# Redesigning a minibinder against FabG

## The starting design

The starting design is a 68-residue minibinder set against bacterial 3-oxoacyl-[acyl-carrier-protein] reductase FabG, an enzyme of fatty acid synthesis. Every structure and every verdict on binding here comes from computation, not experiment.

Target sequence: MNDGGSVINISTGLARFSFPGYAAYASMKGAIETLTKYLAKELGERRIRVNVVAPGAIETDFGGGAVRDNENVNQTIASVTALGRAGLPEDIGGVVAFLCTEEARWINAQRIEVSGGMML

Starting binder sequence: GYEVEEDPNGPFIRIRMPKPDHPVVVQQFPYLDEDGNEVEPSEEEQENAVRYDDDYLYIYIYIYLSPF

The binder lies along a target strand, its P23, V25 and Q27 making backbone hydrogen bonds with target S6, I8 and I10. Binder Y2, V4, I13, I15, M17, H22, V24, I59, I61 and I63 cover the target helix running from P89 to C100. Elsewhere, binder P30, L32 and E38 meet the surface around target Y25, while binder F68 rests against target L14, F17, I77 and M118.

Each round alters the current lead, initially this design. Below, residues belong to the binder unless labelled as the target's.

## Round 1: V24→R, L32→Y, I63→V

Together, V24→R, L32→Y and I63→V are predicted to be very harmful, and are dropped. The original residues touch target C100, the target Y22/Y25 pair and target I92, respectively, but the variant cannot be placed reliably. One plausible cause is the long, charged arginine replacing a compact hydrophobic residue in the pairing strand.

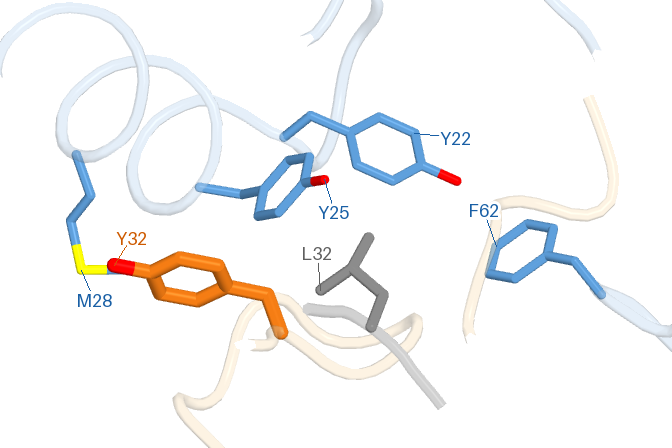
L32→Y near target Y22, Y25 and M28, with the variant laid onto the earlier pose, the old side chain gray, the new one orange and target residues blue. Dashes in these pictures mark polar contacts in a single prediction; the text follows the consensus of the predictions, so the two can differ.

## Round 2: F29→R, Y31→F

With F29→R and Y31→F, predicted affinity hardly moves, so the lead stands. F29 only grazes target K29 and I32, while R29 hydrogen-bonds to target K29 through its backbone. Position 31 loses a marginal contact with target Y25, and P30 gains packing on target Y25 and K29. Neither original side chain appears essential.

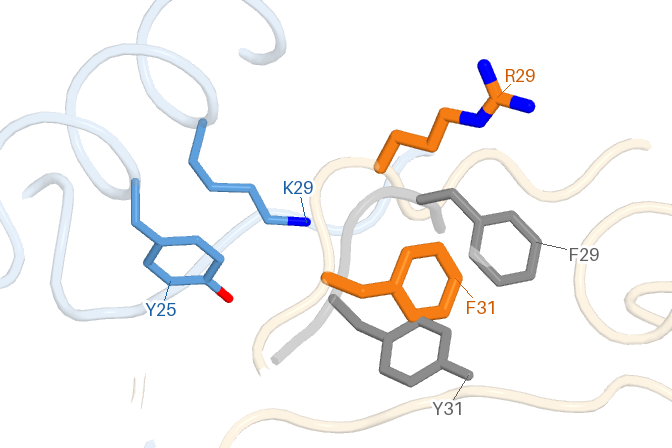
F29→R and Y31→F beside target Y25 and K29.

## Round 3: P23→E, E38→V

P23→E with E38→V is predicted to be harmless but no improvement, and is not kept. E23 retains the backbone bond to target S6 and reaches target M1 and N2. V38 trades a hydrogen bond to the backbone of target Y25 for packing on target Y25 and M28. Meanwhile, H22 stops packing against target C100, perhaps offsetting these additions.

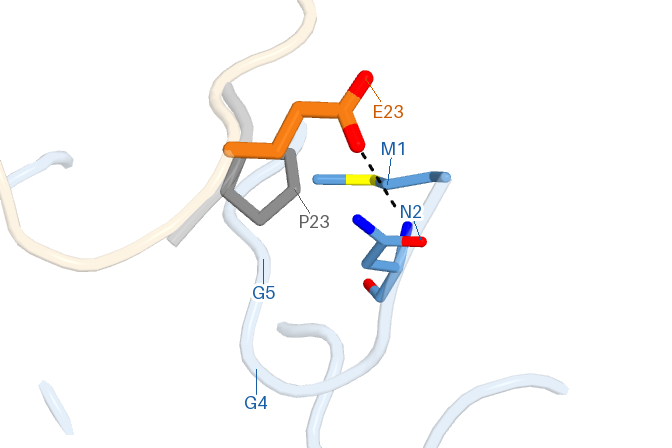
P23→E near target M1, N2, G4 and G5.

## Round 4: P23→E, V25→I, E38→L

The combination P23→E, V25→I and E38→L is predicted to bind about as well as the current lead, which stays. E23 again reaches target M1 and N2, and I25 preserves the strand pairing while touching target M1. L38 exchanges glutamate's hydrogen bond for packing on target A24 and Y25. Isoleucine, branched and strand-favoring like valine, seems acceptable at position 25.

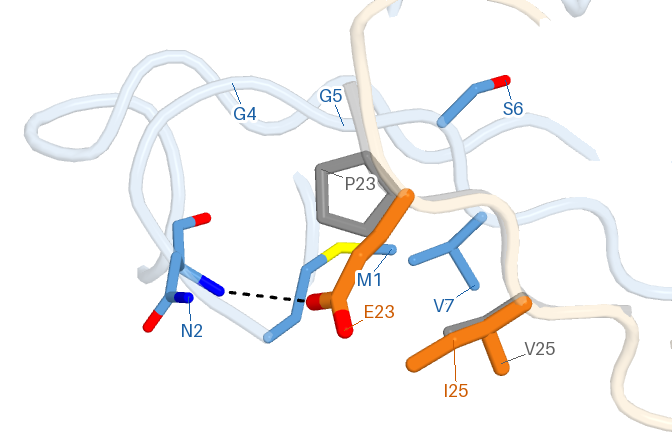
V25→I and P23→E with target M1, N2, S6 and V7.

## Round 5: L32→E, E34→N

L32→E and E34→N leave predicted affinity about level and are set aside. Position 32 gives up its packing on target Y22 and Y25, and position 34 its faint contact with target F62. Y64 now meets target Y22, which may compensate for the missing leucine.

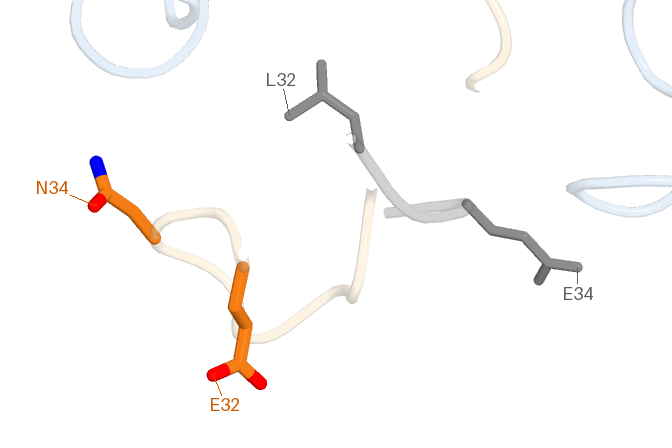
L32→E and E34→N, with the old binder laid onto the new pose and no target residue near enough to draw.

## Round 6: P23→D, L32→Y, I63→V

By the model, P23→D, L32→Y and I63→V make binding neither more nor less likely, and the lead is unchanged. D23 adds contacts with target M1 and N2, Y32 loses those with target Y22 and Y25, and V63 no longer rests on target I92. Since the latter two changes are tolerated here, V24→R becomes the likeliest cause of the loss in round 1.

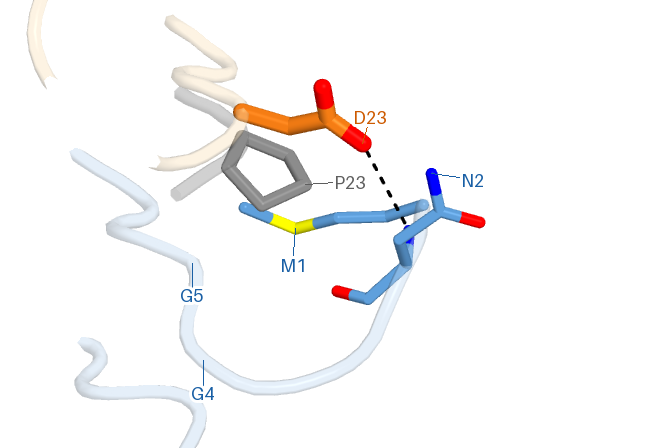
P23→D beside target M1, N2, G4 and G5.

## Round 7: I15→L, V25→P, E38→Q

Predicted affinity decreases sharply with I15→L, V25→P and E38→Q, and all are discarded. In the lead, I15 covers target G93 and V96, V25 pairs with target S6 and I8, and E38 bonds to target Y25. The variant has no dependable binding geometry. Proline is the natural suspect, because it lacks the amide hydrogen that strand pairing requires.

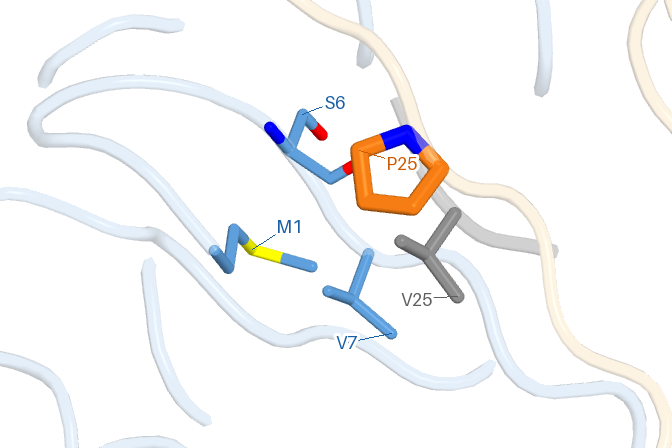
V25→P with target M1, S6 and V7.

## Round 8: G10→S, E38→V

G10→S with E38→V is predicted to be helpful, and this variant becomes the current lead. V38 again replaces a hydrogen bond with nonpolar packing on target Y25 and M28. S10 brushes target F62, where glycine had no stable contact. E34 gains target G63 and I63 gains target T60, although I61 leaves target V96. E38→V brought no gain in round 3, so the benefit may depend on serine or on the combination.

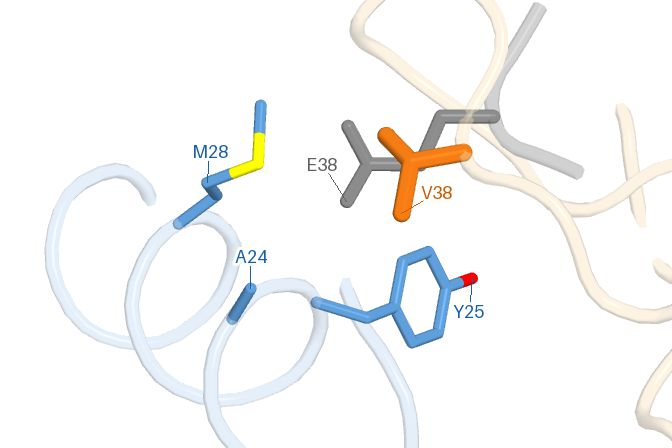
E38→V against target A24, Y25 and M28.

## Round 9: P30→A, S66→H

Adding P30→A and S66→H increases predicted affinity, and both are carried forward. A30 keeps proline's contacts with target M28 and K29 and adds target Y25. Position 66 gives up packing and a hydrogen bond at target Y22 to lie against target V73. Q27 gains a backbone bond to target I10, and Q28 packs there too. Removing proline may let this segment settle, though neither change is tested alone.

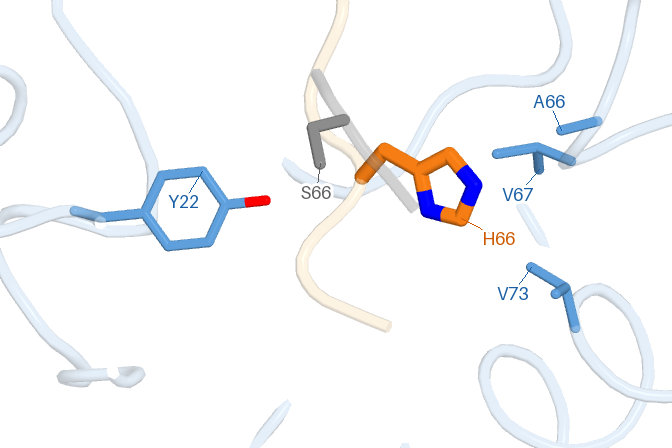
S66→H among target Y22, A66, V67 and V73.

## Round 10: E6→V, I63→L

E6→V and I63→L are neutral for predicted binding and are not adopted. Valine keeps target P89 and removes a negative charge close to target D61, but sacrifices a hydrogen bond to that residue's backbone and packing on target T60. L63 holds target I92 while losing target I58, T60 and P89. Reduced repulsion and lost contacts may cancel.

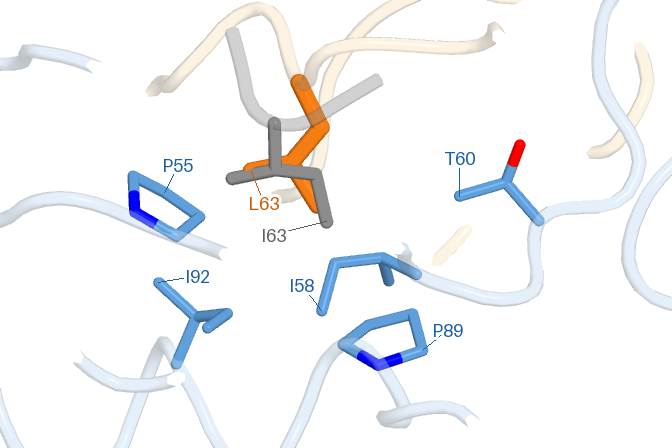
I63→L near target I58, T60, P89 and I92.

## Round 11: E6→T, I13→V, E34→S

A variant carrying E6→T, I13→V and E34→S is about as likely to bind, by the model, so the lead holds. T6 and V13 both still touch target P89, suggesting that smaller branched residues suffice there. Where E34 lies against target F62 and G63, the shorter serine merely skims the glycine.

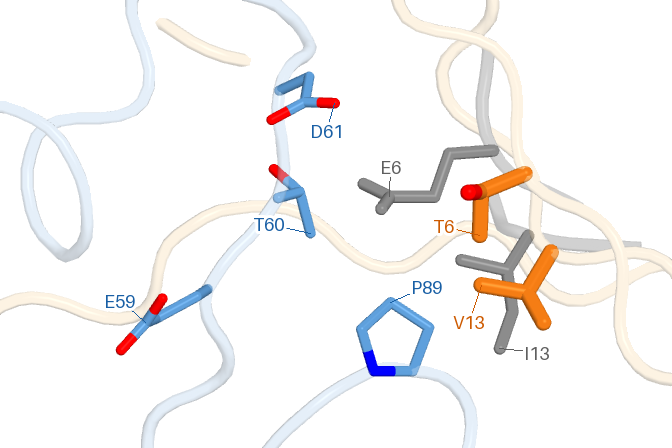
E6→T and I13→V with target E59, T60, D61 and P89.

## Round 12: E6→V, F29→G, P41→L

With E6→V, F29→G and P41→L, the design is predicted to bind better and takes over as the current lead. V6 again keeps target P89 without placing a like charge near target D61. G29 loses phenylalanine's packing on target I32 and L35, and position 41 has no lasting target contact before or after. A backbone hydrogen bond appears from G36 to target Y22. Charge relief and freer loops could both contribute.

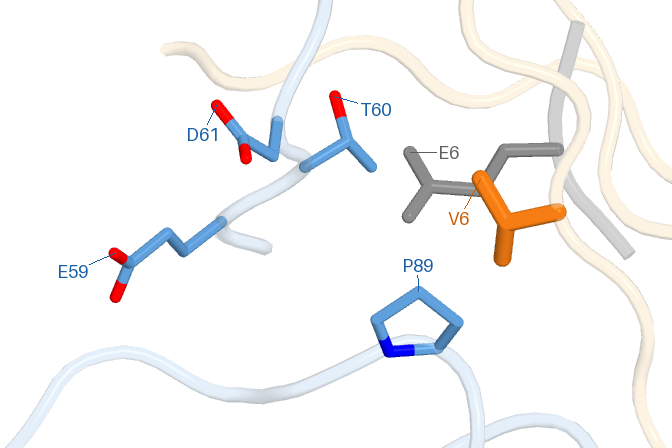
E6→V beside target E59, T60, D61 and P89.

## Round 13: I63→L, H66→S

I63→L and H66→S are predicted to be harmless, though they do not displace the lead. L63 keeps target I92 and exchanges target I58 for target P55. Histidine and serine at position 66 both make only glancing contacts around target A57 and I58. The G36 bond to target Y22 disappears, so it seems dispensable.

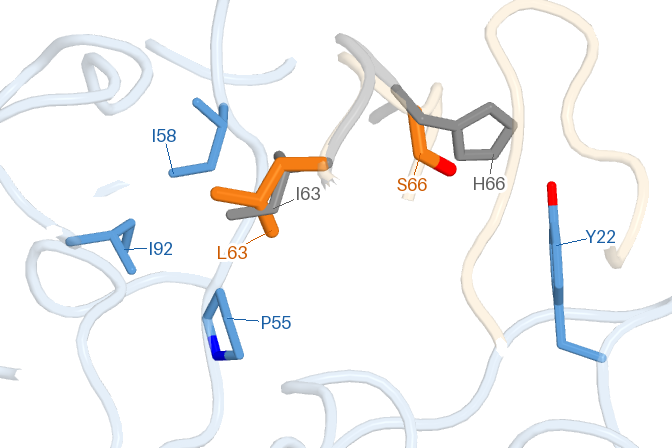
I63→L and H66→S with target Y22, P55, I58 and I92.

## Round 14: M17→Y, V25→A

M17→Y and V25→A make the design far less likely to bind, by the model, and are rejected. Methionine spans target A97 and C100, whereas tyrosine keeps only the alanine. A25 preserves the backbone bonds but loses packing on target V7, and the G36 bond also goes. A rigid ring may fit the helix poorly, and alanine may be too small to support the strand pairing.

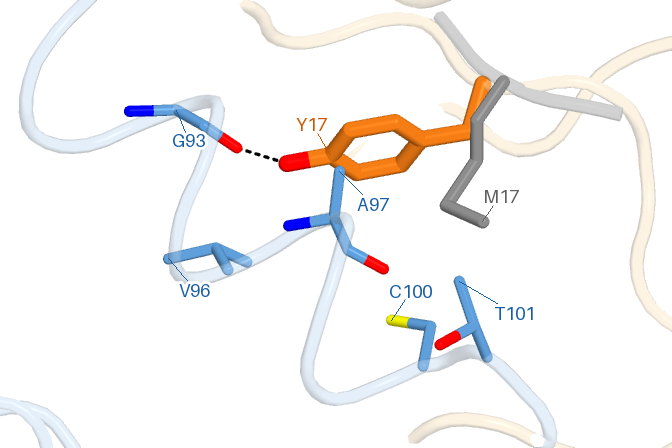
M17→Y against target V96, A97, C100 and T101.

## Round 15: V4→Y, H66→V

The pair V4→Y and H66→V is predicted to bind worse, leaving the lead in place. Y4 retains target E90 and G93 and bonds to the backbone of target G94, but loses target P89. V66 packs on target L14, where histidine had only light contacts elsewhere. A compact residue may suit the helix at position 4, though the contacts do not settle which change is responsible.

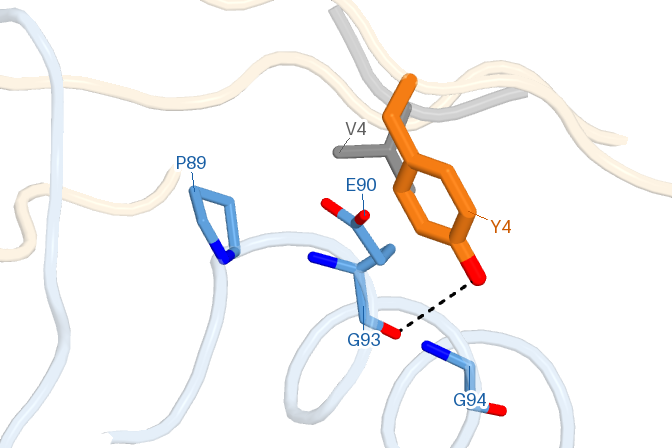
V4→Y beside target P89, E90, G93 and G94.

## Round 16: L41→P, H66→S

The reversions L41→P and H66→S decrease predicted affinity and are not kept. S66 settles against target A57, while Q28 loses target I10 and G36 loses target Y22. Because H66→S is tolerated in round 13, suspicion falls on proline. Neither residue at position 41 holds a target contact, so any effect is probably indirect, perhaps through loop shape.

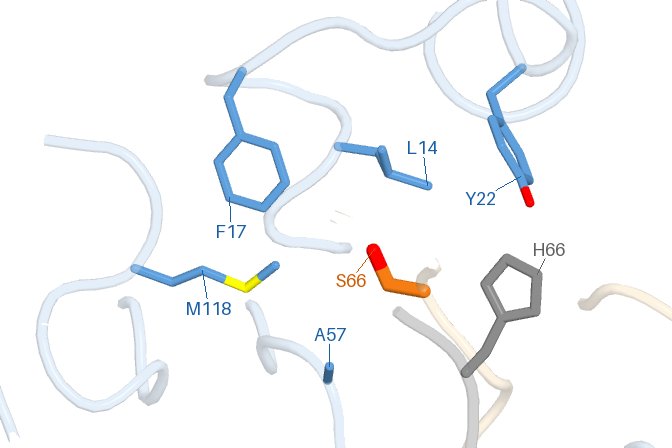
H66→S near target L14, F17, Y22 and A57.

## Round 17: L32→F, I59→V

L32→F with I59→V is predicted to be strongly harmful, and the lead is retained. F32 touches target Y22 and Y25 just as leucine does, although the G36 bond is lost. The shorter V59 scarcely reaches target V96, against which isoleucine packs. Position 32 accepted other residues in earlier rounds, which points toward I59→V without excluding phenylalanine.

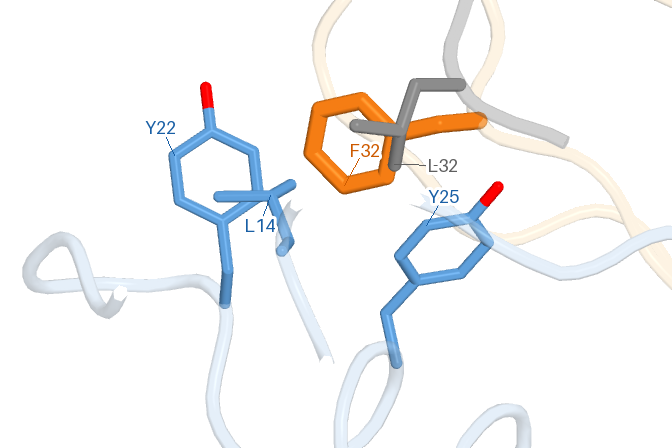
L32→F with target L14, Y22 and Y25.

## Round 18: E34→K, I63→L

Predicted affinity stays much the same with E34→K and I63→L, so neither is kept. Position 34 moves from grazing target F62 to packing on target G63. L63 loses target I58 and I92 and only brushes target T60. Both positions appear permissive.

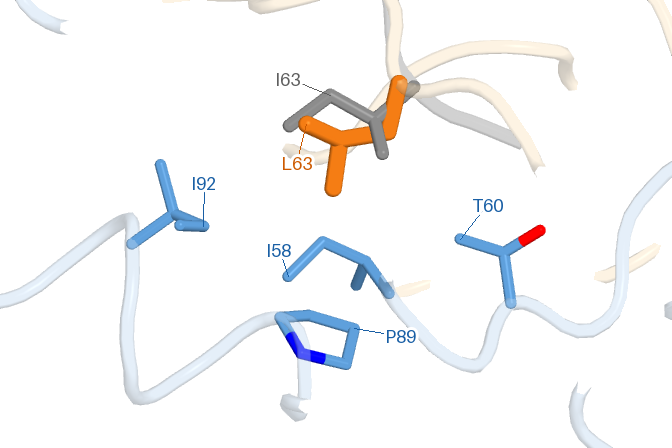
I63→L near target I58, T60, P89 and I92.

## The resulting design

The best design is the lead from round 12, which carries E6→V, G10→S, F29→G, P30→A, E38→V, P41→L and S66→H. It is predicted to bind far better than the start, with a confidently modelled interface.

Final binder sequence: GYEVEVDPNSPFIRIRMPKPDHPVVVQQGAYLDEDGNVVELSEEEQENAVRYDDDYLYIYIYIYLHPF

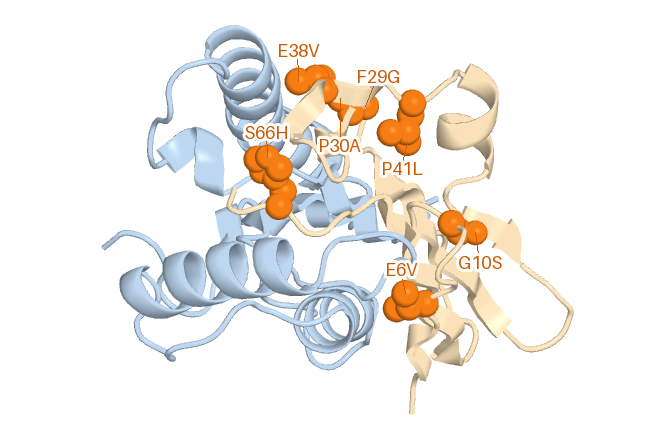
The whole final complex, with the target pale blue, the binder pale orange and side chains that differ from the start as orange spheres.

## What FabG wants from a binder

The predictions favor an intact strand pairing, with binder positions 23, 25 and 27 bonded to the backbone of target S6, I8 and I10. Position 23 accepts proline or an acidic residue, while valine suits position 24, and valine or isoleucine suits 25. They also favor close hydrophobic cover of the target helix from P89 to C100, supplied by residues such as V4, I15, M17 and I59.

Around this core, the preferred combination places an uncharged V6 on target P89, small nonpolar A30 and V38 on target Y25, and aromatic F68 on target L14, F17 and F19. S10, G29, L41 and H66 accompany the predicted gains with little direct contact in the final model, and their individual worth is unresolved. Positions 34 and 63 tolerate several side chains.

The predictions argue most strongly against disturbing the core: arginine at 24, proline or alanine at 25, tyrosine at 17 and valine at 59 all occur in variants with large losses. Tyrosine at 4 and proline at 41 warrant milder caution. Each came with other changes, so each remains a suspect rather than a proven cause.